Redesigning a nanobody against a CpXC domain-containing protein

The target is a CpXC domain-containing protein from Bacteroidia: MRKLLCPQCKVPTLYVKNAQGERRSVYVTDDYRVVPRNEGESLEGFDLDTVYCMGCSWSGSPRRLVLR

The starting binder is a nanobody, numbered sequentially rather than by an antibody scheme: QVQLVESGGGSVQAGGSLRLSCAASGRTSSIKYMAWFRQAPGKERENVAVIRIFSGKTYYAESVKGRFTISRDNAKNTVYLQMNSLKPEDTAVYYCAATVYYIADYTRPELYDYWGQGTQVTVSS

A model of the two together, with the target as the first chain:
């Protein structure tokens, strides 16, 4: 299973936010599943329509993530 | 396992309304999204509407926005598709779908684990 990458800096390390601004580290699979990086963590309450790059300032729709 | 059963399809004249229902049963507590897809003869299955079960957030295809409403009944594990201002182009088999995963591209049919058998909607001019 390959991870999708930030279109700007090409890292697979991303996070999502909830309404309180809490961050949850994720990766996105090449079939577009969103998976918590830390096993056992929940994505309930988190906005999955916007992802944030952990390696640079990019954020956007997961549909803009790239394979390479 | 999850089972999905659609109902409410039928024939209606253009400008009319129909309401589809999708009843989920089985291990429904793990469902993260439920969605409606449709497939007209000779066309690919396309997403119509999606609801994220616990938040209630909804998403719509541009071709149905403002005319269709997806909703849910928390007590019954049932989602609905209210279809207003129906057009002949809405004629299709409508499928209910569900997934137990958090997903980034909710319009992709391959991300949905469970599917109903479909219900026919026919809109005549």
């Amino acid at each position: 299973m390959r991870k999708l990458l930030c279109p700007q800096c090409k890292v697979p390390t991303l996070y999502v936010k909830n309404a309180q601004g809490e961050r949850r580290s994720v990766y996105v699979t090449d079939d577009y599943r969103v998976v918590p990086r830390n096993e056992g963590e929940s994505l309930e309450g988190f906005d999955l329509d916007t992802v944030y790059c952990m390696g640079c300032s990019w954020s956007g729709s997961p549909r803009r993530l790239v394979l390479r | 396992q999850v089972q999905l059963v659609e109902s409410g399809g039928g024939s209606v004249q253009a400008g009319g309304s129909l309401r589809l229902s999708c009843a989920a049963s089985g291990r429904t507590s793990s469902i993260k999204y439920m969605a409606w897809f449709r497939q007209a003869p000779g066309k690919e299955r396309e997403n119509v509407a999606v609801i994220r079960i616990f938040s209630g957030k909804t998403y719509y295809a541009e071709s149905v926005k403002g005319r269709f409403t997806i909703s849910r009944d928390n007590a019954k594990n049932t989602v609905y598709l209210q279809m207003n201002s129906l057009k002949p182009e809405d004629t299709a088999v409508y499928y209910c779908a569900a997934t137990v995963y958090y997903i980034a591209d909710y319009t992709r049919p391959e991300l949905y684990d469970y599917w109903g058998q479909g219900t026919q909607v026919t809109v005549s001019s």

Every structure and binding effect described here is a computed prediction, and none has been measured.

Problem: The first mutant swaps isoleucine 103 to glycine in the binder's CDR3 loop. The isoleucine only grazes target Tyr32, Arg33, Val34 and Leu48. Where does the mutant land relative to the incumbent, here the starting design?

Solution: Far below it in predicted binding. Glycine still brushes the first three, but binder Tyr59 loses target Asp49 and binder Leu111 loses target Asp31. Isoleucine may brace the loop in a way flexible glycine cannot.

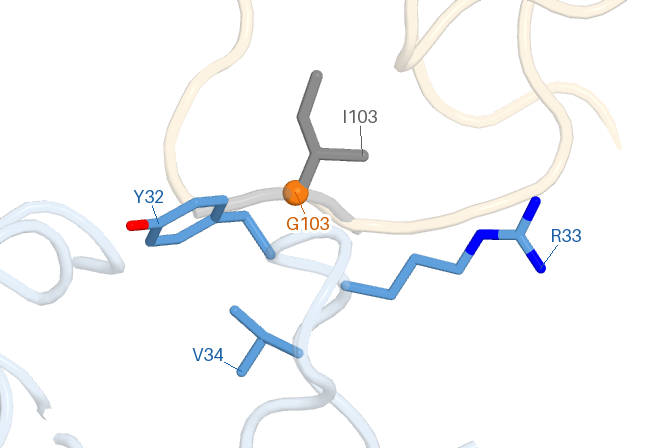
Isoleucine 103 to glycine beside target Tyr32, Arg33 and Val34, with the old side chain gray, the new residue orange and the target blue. Here and below, any dashes link polar atoms that lie close in one sampled model; only those that persist from model to model count as bonds in the text.

Problem: In CDR2, the swaps are arginine 52 to glycine and phenylalanine 54 to isoleucine. The arginine hydrogen-bonds to the backbone of target Leu43 and Phe46 and rests on Leu48, while the phenylalanine lies against target Glu44. If only improvements are worth keeping, does this mutant qualify?

Solution: It doesn't; predicted binding drops sharply. Ile54 still meets the glutamate, but Gly52 has no lasting contact, and binder Lys57 loses its salt bridge to target Asp49. The missing arginine is the likelier cause, though the pair cannot prove it.

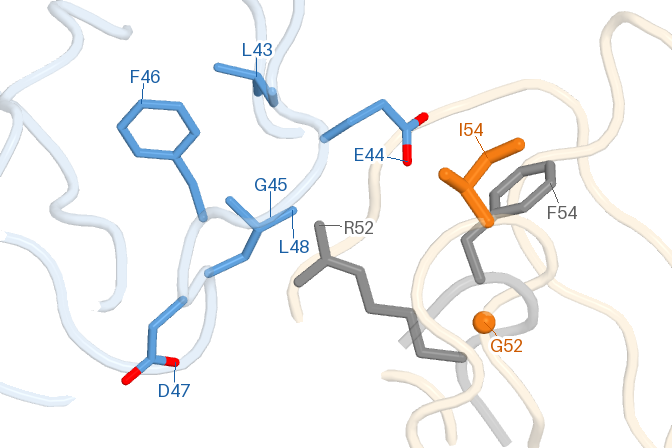
Arginine 52 to glycine and phenylalanine 54 to isoleucine, with target Leu43 through Leu48.

Problem: This mutant combines arginine 52 to serine, removing the same backbone-binding side chain, with aspartate 105 to serine in CDR3. The aspartate touches target Tyr32 and forms a salt bridge with Arg63. Is binding increased, decreased or unchanged?

Solution: Greatly decreased, by prediction. Ser52 makes no stable contact, and Ser105 keeps only target Tyr32. Serine is probably too short to replace arginine, although the lost salt bridge could also contribute.

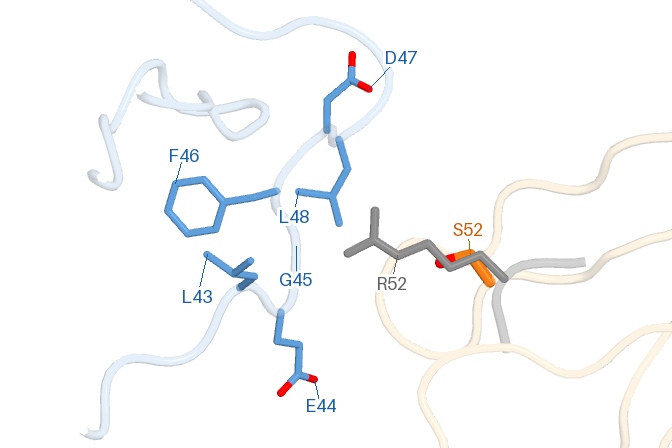
Arginine 52 to serine, with target Leu43 through Leu48.

Problem: Next come tyrosine 101 to tryptophan and alanine 104 to tryptophan, both in CDR3. The tyrosine leans on target Arg33. The alanine touches target Tyr32 and Pro62 and shares a backbone hydrogen bond with the former. Is binding tighter, looser or the same?

Solution: Tighter, as modelled, and this mutant becomes the incumbent. Trp101 still leans on target Arg33. Trp104 keeps alanine's contacts, adds target Leu4, Val28, Arg33, Val34 and Arg63, and hydrogen-bonds to the backbone of Thr29. Its large ring seems to fill a partly hydrophobic hollow, a plausible source of the gain, though neither swap is tested alone.

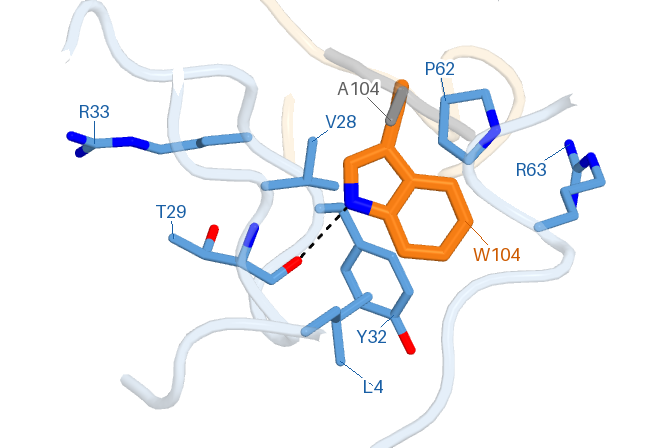
Alanine 104 to tryptophan among target Leu4, Val28, Thr29, Tyr32, Arg33, Pro62 and Arg63.

Problem: The swaps are tyrosine 59 to arginine in CDR2 and tyrosine 102 to glycine in CDR3. Tyr59 hydrogen-bonds to target Asp49. Tyr102 pairs backbones with target Val34, lies against Leu43 and Leu48, and hydrogen-bonds to Ser42, Glu44 and the Leu43 backbone. Does this mutant hold the target more tightly?

Solution: Seemingly not; its predicted grip is far looser. No reliable bound structure emerges, so there are no new contacts to read. Removing the well-connected ring at 102 is a likely cause, but the swap at 59 may share the blame.

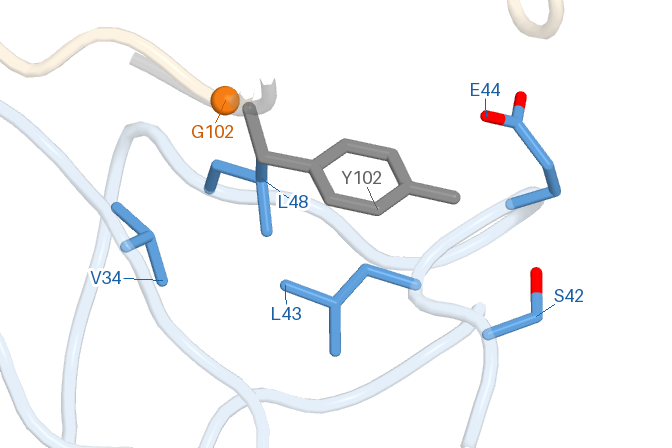
Tyrosine 102 to glycine, overlaid on the earlier pose with target Val34, Ser42, Leu43, Glu44 and Leu48.

Problem: Now tryptophan 101 to aspartate joins tyrosine 102 to asparagine, replacing the ring on target Arg33 and the ring on target Leu43, Glu44 and Leu48. Is this mutant a weaker or stronger partner?

Solution: Much weaker, the prediction suggests. Asp101 gains a salt bridge to target Arg33. Asn102 keeps the backbone pairing and both leucines, but loses the hydrogen bonds to target Ser42, Leu43 and Glu44. The new charge pair apparently cannot make up for what the rings supply.

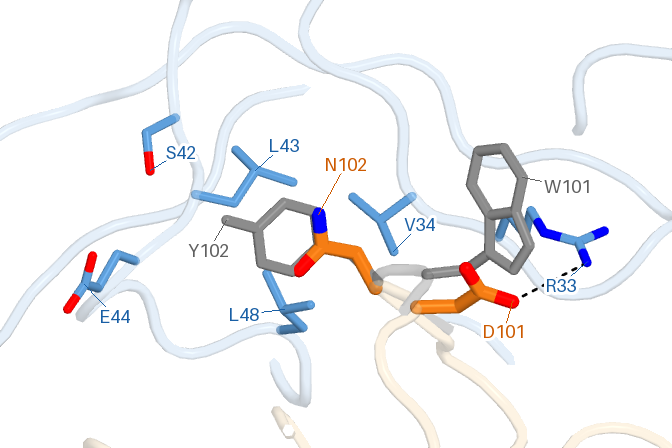
Tryptophan 101 to aspartate and tyrosine 102 to asparagine, with target Arg33, Val34, Leu43, Glu44 and Leu48.

Problem: This mutant carries phenylalanine 54 to histidine and threonine 107 to serine. The phenylalanine now touches target Glu44 and Gly45, while the threonine, in CDR3, has no regular partner. Where does it land against the incumbent?

Solution: Above it in predicted binding, so both swaps are carried forward. His54 touches target Glu44, Ser107 stays unengaged, and binder Tyr102 actually sheds its bonds to target Ser42 and Leu43. A polar ring may suit the acidic glutamate better, but the contacts do not explain the gain.

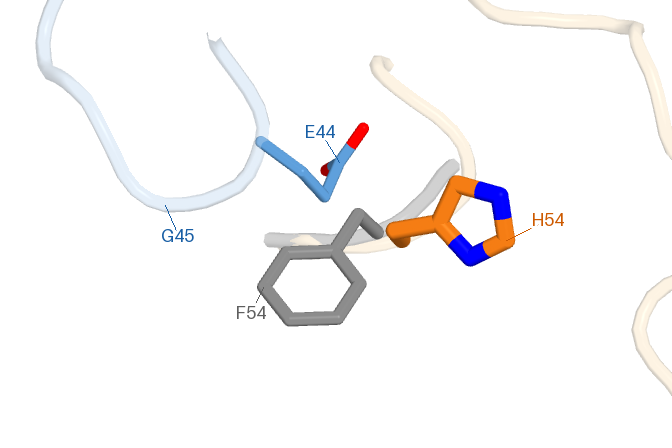
Phenylalanine 54 to histidine beside target Glu44 and Gly45.

Problem: The next pair is arginine 52 to lysine and leucine 111 to glutamine. The arginine holds the target backbone at Leu43 and Phe46, and the CDR3 leucine rests on target Tyr32. Does this mutant earn a place by improving binding?

Solution: It doesn't; computed binding falls steeply. Gln111 hydrogen-bonds to the backbone of target Asp31, but Lys52 merely brushes target Phe46, and binder Lys57 and Tyr59 both lose target Asp49. Positive charge alone seems insufficient at 52, perhaps because lysine lacks arginine's broad array of hydrogen-bond donors.

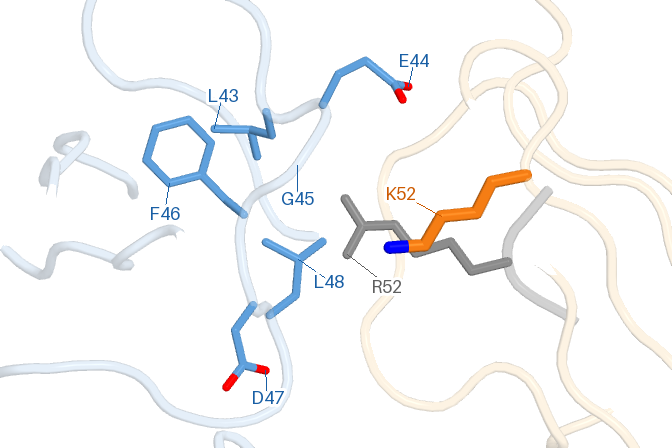
Arginine 52 to lysine, with target Leu43 through Leu48.

Problem: A single swap, tryptophan 101 to glutamine, replaces the ring lying against target Arg33. Does binding increase, decrease or stay unchanged?

Solution: It is predicted to increase, making this the new incumbent. Gln101 stays against target Arg33 and adds a hydrogen bond to it. An amide that can accept a bond from arginine may suit this polar spot better than a bulky ring.

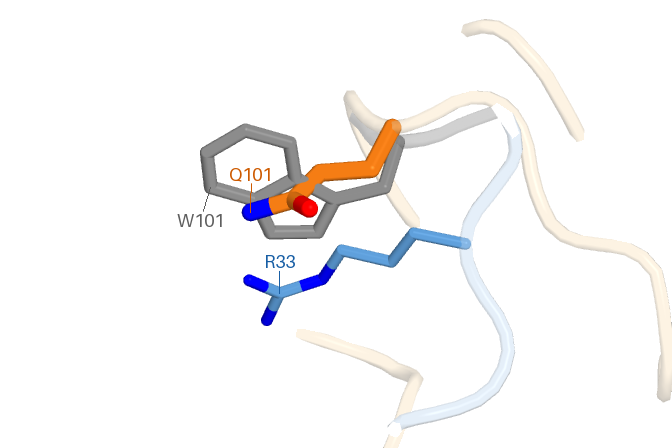
Tryptophan 101 to glutamine beside target Arg33.

Problem: The swaps are isoleucine 103 to valine and tryptophan 104 to phenylalanine. The isoleucine skims target Tyr32 through Val34, and the tryptophan occupies the hollow by target Leu4, Val28 and Pro62. What is the verdict: tighter, looser or the same?

Solution: Far looser, as modelled. Val103 remains a light contact. Phe104 keeps much of the hollow and gains a backbone hydrogen bond to target Arg63, but loses target Leu4, Arg33 and the Thr29 bond. Tryptophan's size and ring NH probably both matter, though valine may also support the loop less well.

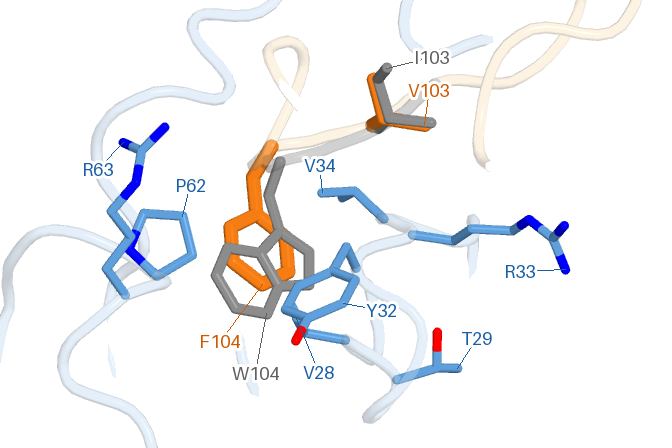
Isoleucine 103 to valine and tryptophan 104 to phenylalanine, with target Val28, Thr29, Tyr32 through Val34, Pro62 and Arg63.

Problem: Here the only swap is tyrosine 102 to serine. In the incumbent, this tyrosine pairs with the backbone of target Val34, covers Leu43 and Leu48, and hydrogen-bonds to the backbone and side chain of Glu44. Does the mutant hold on more tightly?

Solution: Seemingly not; its computed grip loosens greatly, and no trustworthy binding geometry is found. With nothing else changed, the loss traces to position 102, where serine presumably cannot span the leucines and reach the glutamate.

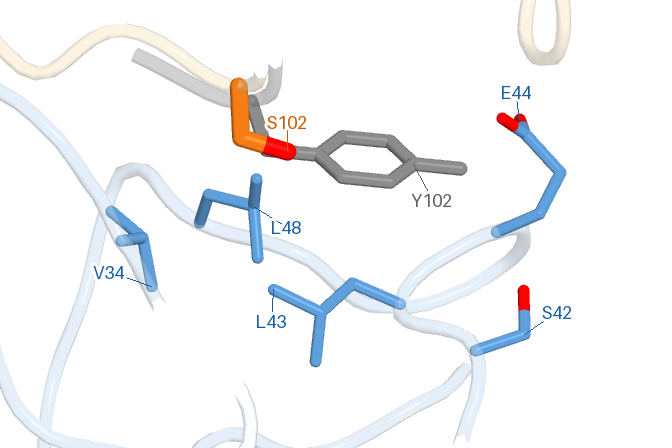
Tyrosine 102 to serine, overlaid on the earlier pose with target Val34, Ser42, Leu43, Glu44 and Leu48.

Problem: This mutant pairs arginine 52 to leucine with tyrosine 102 to glutamate. Both old residues contact target Leu43, Glu44 and Leu48, with the arginine now forming a salt bridge to Glu44. Is it a weaker or stronger partner?

Solution: Much weaker, it appears from the prediction, which cannot place the binder with confidence. Leucine's side chain offers no hydrogen bonds, and a new negative charge would probably be unwelcome beside this acidic target loop.

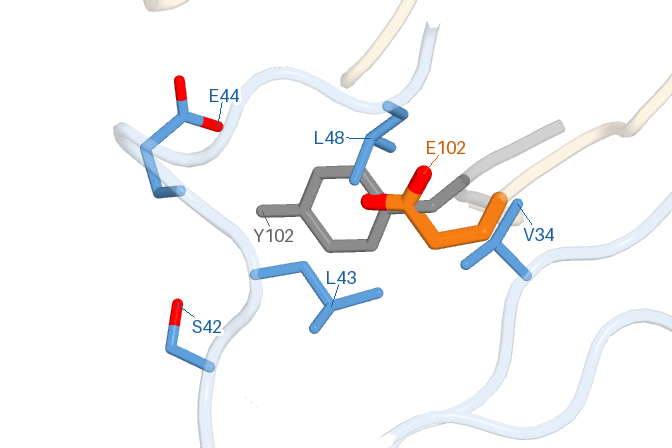
Tyrosine 102 to glutamate, overlaid on the earlier pose with target Val34, Ser42, Leu43, Glu44 and Leu48.

Problem: Leucine 111 to methionine changes a side chain resting on target Tyr32. Where does this mutant stand relative to the incumbent?

Solution: About on par in predicted binding, so leucine stays. Met111 rests on the same ring, suggesting that either hydrophobic side chain will do. Binder Gln101 loses its hydrogen bond to target Arg33 at no evident cost, so that bond may not be the whole reason glutamine helps.

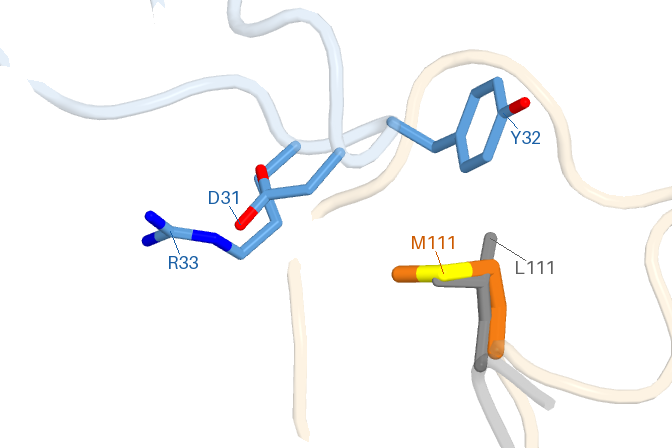
Leucine 111 to methionine beside target Asp31, Tyr32 and Arg33.

Problem: The swaps are histidine 54 to tyrosine and tyrosine 102 to isoleucine. Both old residues meet target Glu44, and the tyrosine also covers target Leu43 and Leu48. With room only for improvements, does this mutant qualify?

Solution: It doesn't; expected binding goes far down, and the bound arrangement is uncertain. Hydrophobic character alone may be too little at 102, although the effect of the swap at 54 cannot be separated out.

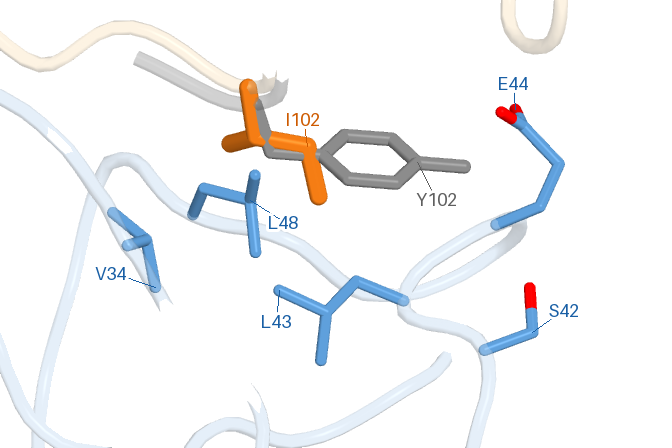
Tyrosine 102 to isoleucine, overlaid on the earlier pose with target Val34, Ser42, Leu43, Glu44 and Leu48.

Problem: Tyrosine 102 to serine returns alongside aspartate 105 to leucine. The tyrosine engages target Val34, Leu43, Glu44 and Leu48, and the aspartate engages target Tyr32 and Arg63. Is binding increased, decreased or unchanged?

Solution: Decreased by a wide margin, as computed. Ser102 retains only the backbone bond to target Val34, and Leu105 touches target Tyr32 without the salt bridge. Backbone pairing at 102 seems insufficient without the tyrosine side chain.

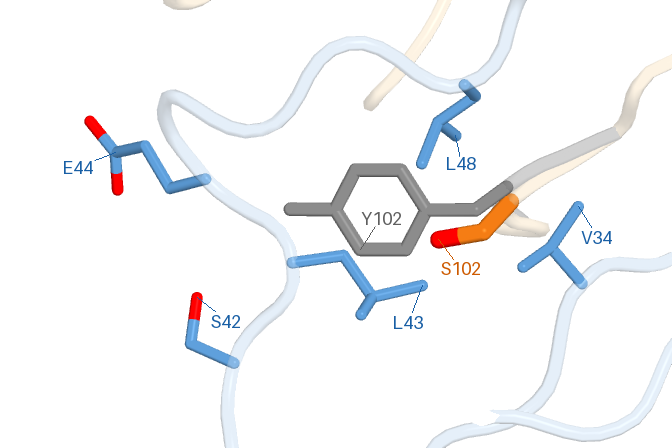
Tyrosine 102 to serine, with target Val34, Ser42, Leu43, Glu44 and Leu48.

Problem: This CDR3 mutant has aspartate 105 to lysine and tyrosine 106 to valine. The aspartate touches target Tyr32 and pairs with Arg63, while the tyrosine hydrogen-bonds to target Asp49. Is binding tighter, looser or the same?

Solution: About the same, by prediction, and the incumbent stays. Lys105 keeps target Tyr32 but loses the salt bridge, and Val106 has no persistent contact. Both lost interactions appear dispensable, unless the swaps offset each other.

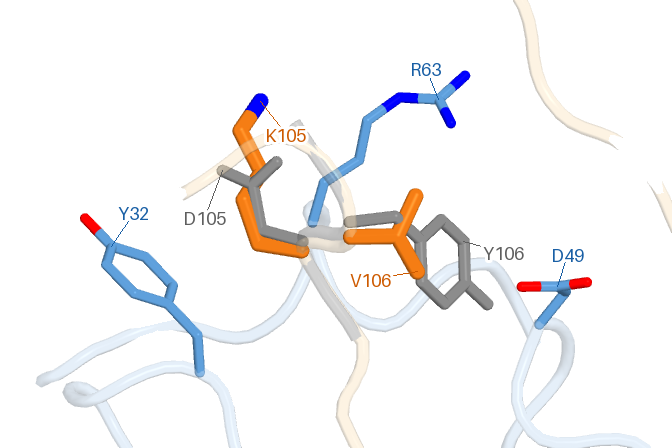
Aspartate 105 to lysine and tyrosine 106 to valine, with target Tyr32, Asp49 and Arg63.

Problem: Arginine 52 to serine now comes alone. The arginine binds the backbone of target Leu43 and Phe46, pairs with Glu44 and lies on Leu48. Does the mutant grip the target more tightly?

Solution: Seemingly not; its modelled hold is far weaker. Ser52 finds no steady partner, and binder Tyr102 trades its bond to the side chain of target Glu44 for bonds to Ser42 and Leu43. This isolates the arginine's importance and supports the idea that its reach and hydrogen bonds secure the target loop.

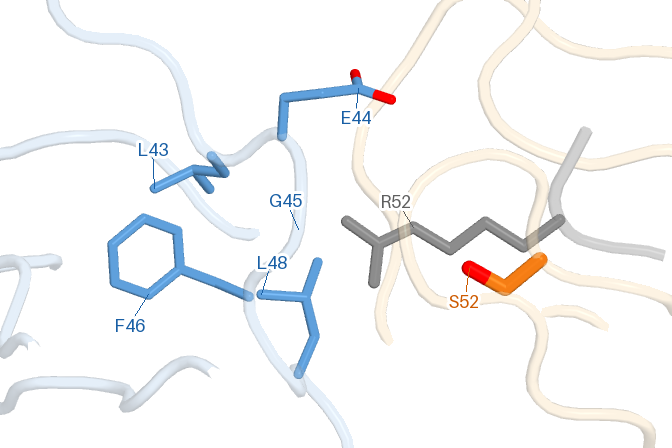
Arginine 52 to serine, with target Leu43 through Phe46 and Leu48.

Problem: Tyrosine 102 to phenylalanine removes just the hydroxyl from a residue that covers target Leu43 and Leu48 and hydrogen-bonds to Glu44. Is this mutant a weaker or stronger partner?

Solution: Much weaker, according to the prediction, with no dependable complex to inspect. Since the ring survives, the hydroxyl appears crucial, probably through hydrogen bonding around target Glu44.

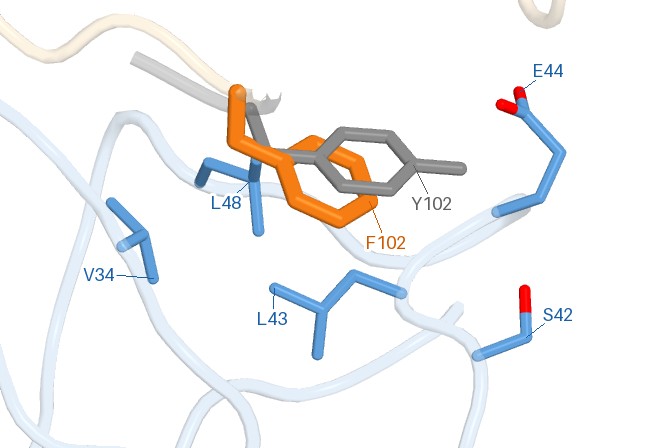
Tyrosine 102 to phenylalanine, overlaid on the earlier pose with target Val34, Ser42, Leu43, Glu44 and Leu48.

The best design differs from the start by phenylalanine 54 to histidine, tyrosine 101 to glutamine, alanine 104 to tryptophan and threonine 107 to serine. Its interface is confidently modelled, and its predicted binding is far better than the starting design's.

Its sequence is: QVQLVESGGGSVQAGGSLRLSCAASGRTSSIKYMAWFRQAPGKERENVAVIRIHSGKTYYAESVKGRFTISRDNAKNTVYLQMNSLKPEDTAVYYCAATVQYIWDYSRPELYDYWGQGTQVTVSS

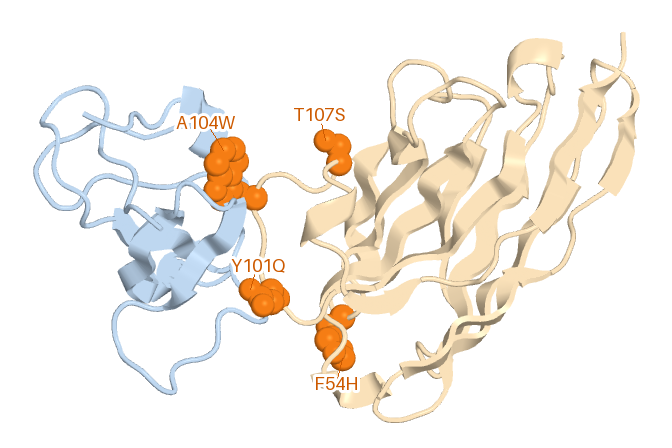
The whole final complex, with the target pale blue, the binder pale orange and the side chains that differ from the start as orange spheres.

The predictions favor a binder built around Arg52, Tyr102 and probably Trp104. Arginine holds the backbone of the target loop at Leu43 and Phe46. Tyrosine offers a ring to target Leu43 and Leu48 and a hydroxyl to Glu44. Tryptophan fills the hollow by target Leu4, Val28 and Pro62 and bonds to Thr29, while the backbones of binder residues 102 and 104 pair with target Val34 and Tyr32.

Around that core, they favor isoleucine at 103, glutamine over tryptophan at 101, and leucine or methionine at 111. Histidine at 54 and serine at 107 are supported only as a pair. Binder Lys57 and Tyr59 meet target Asp49 and seem worth keeping, while positions 105 and 106 look more forgiving. The swaps to avoid are glycine at 103, trimming 103 and 104 together, and replacing Arg52 or Tyr102, where even mutants carrying the close relatives lysine and phenylalanine are predicted to bind far worse.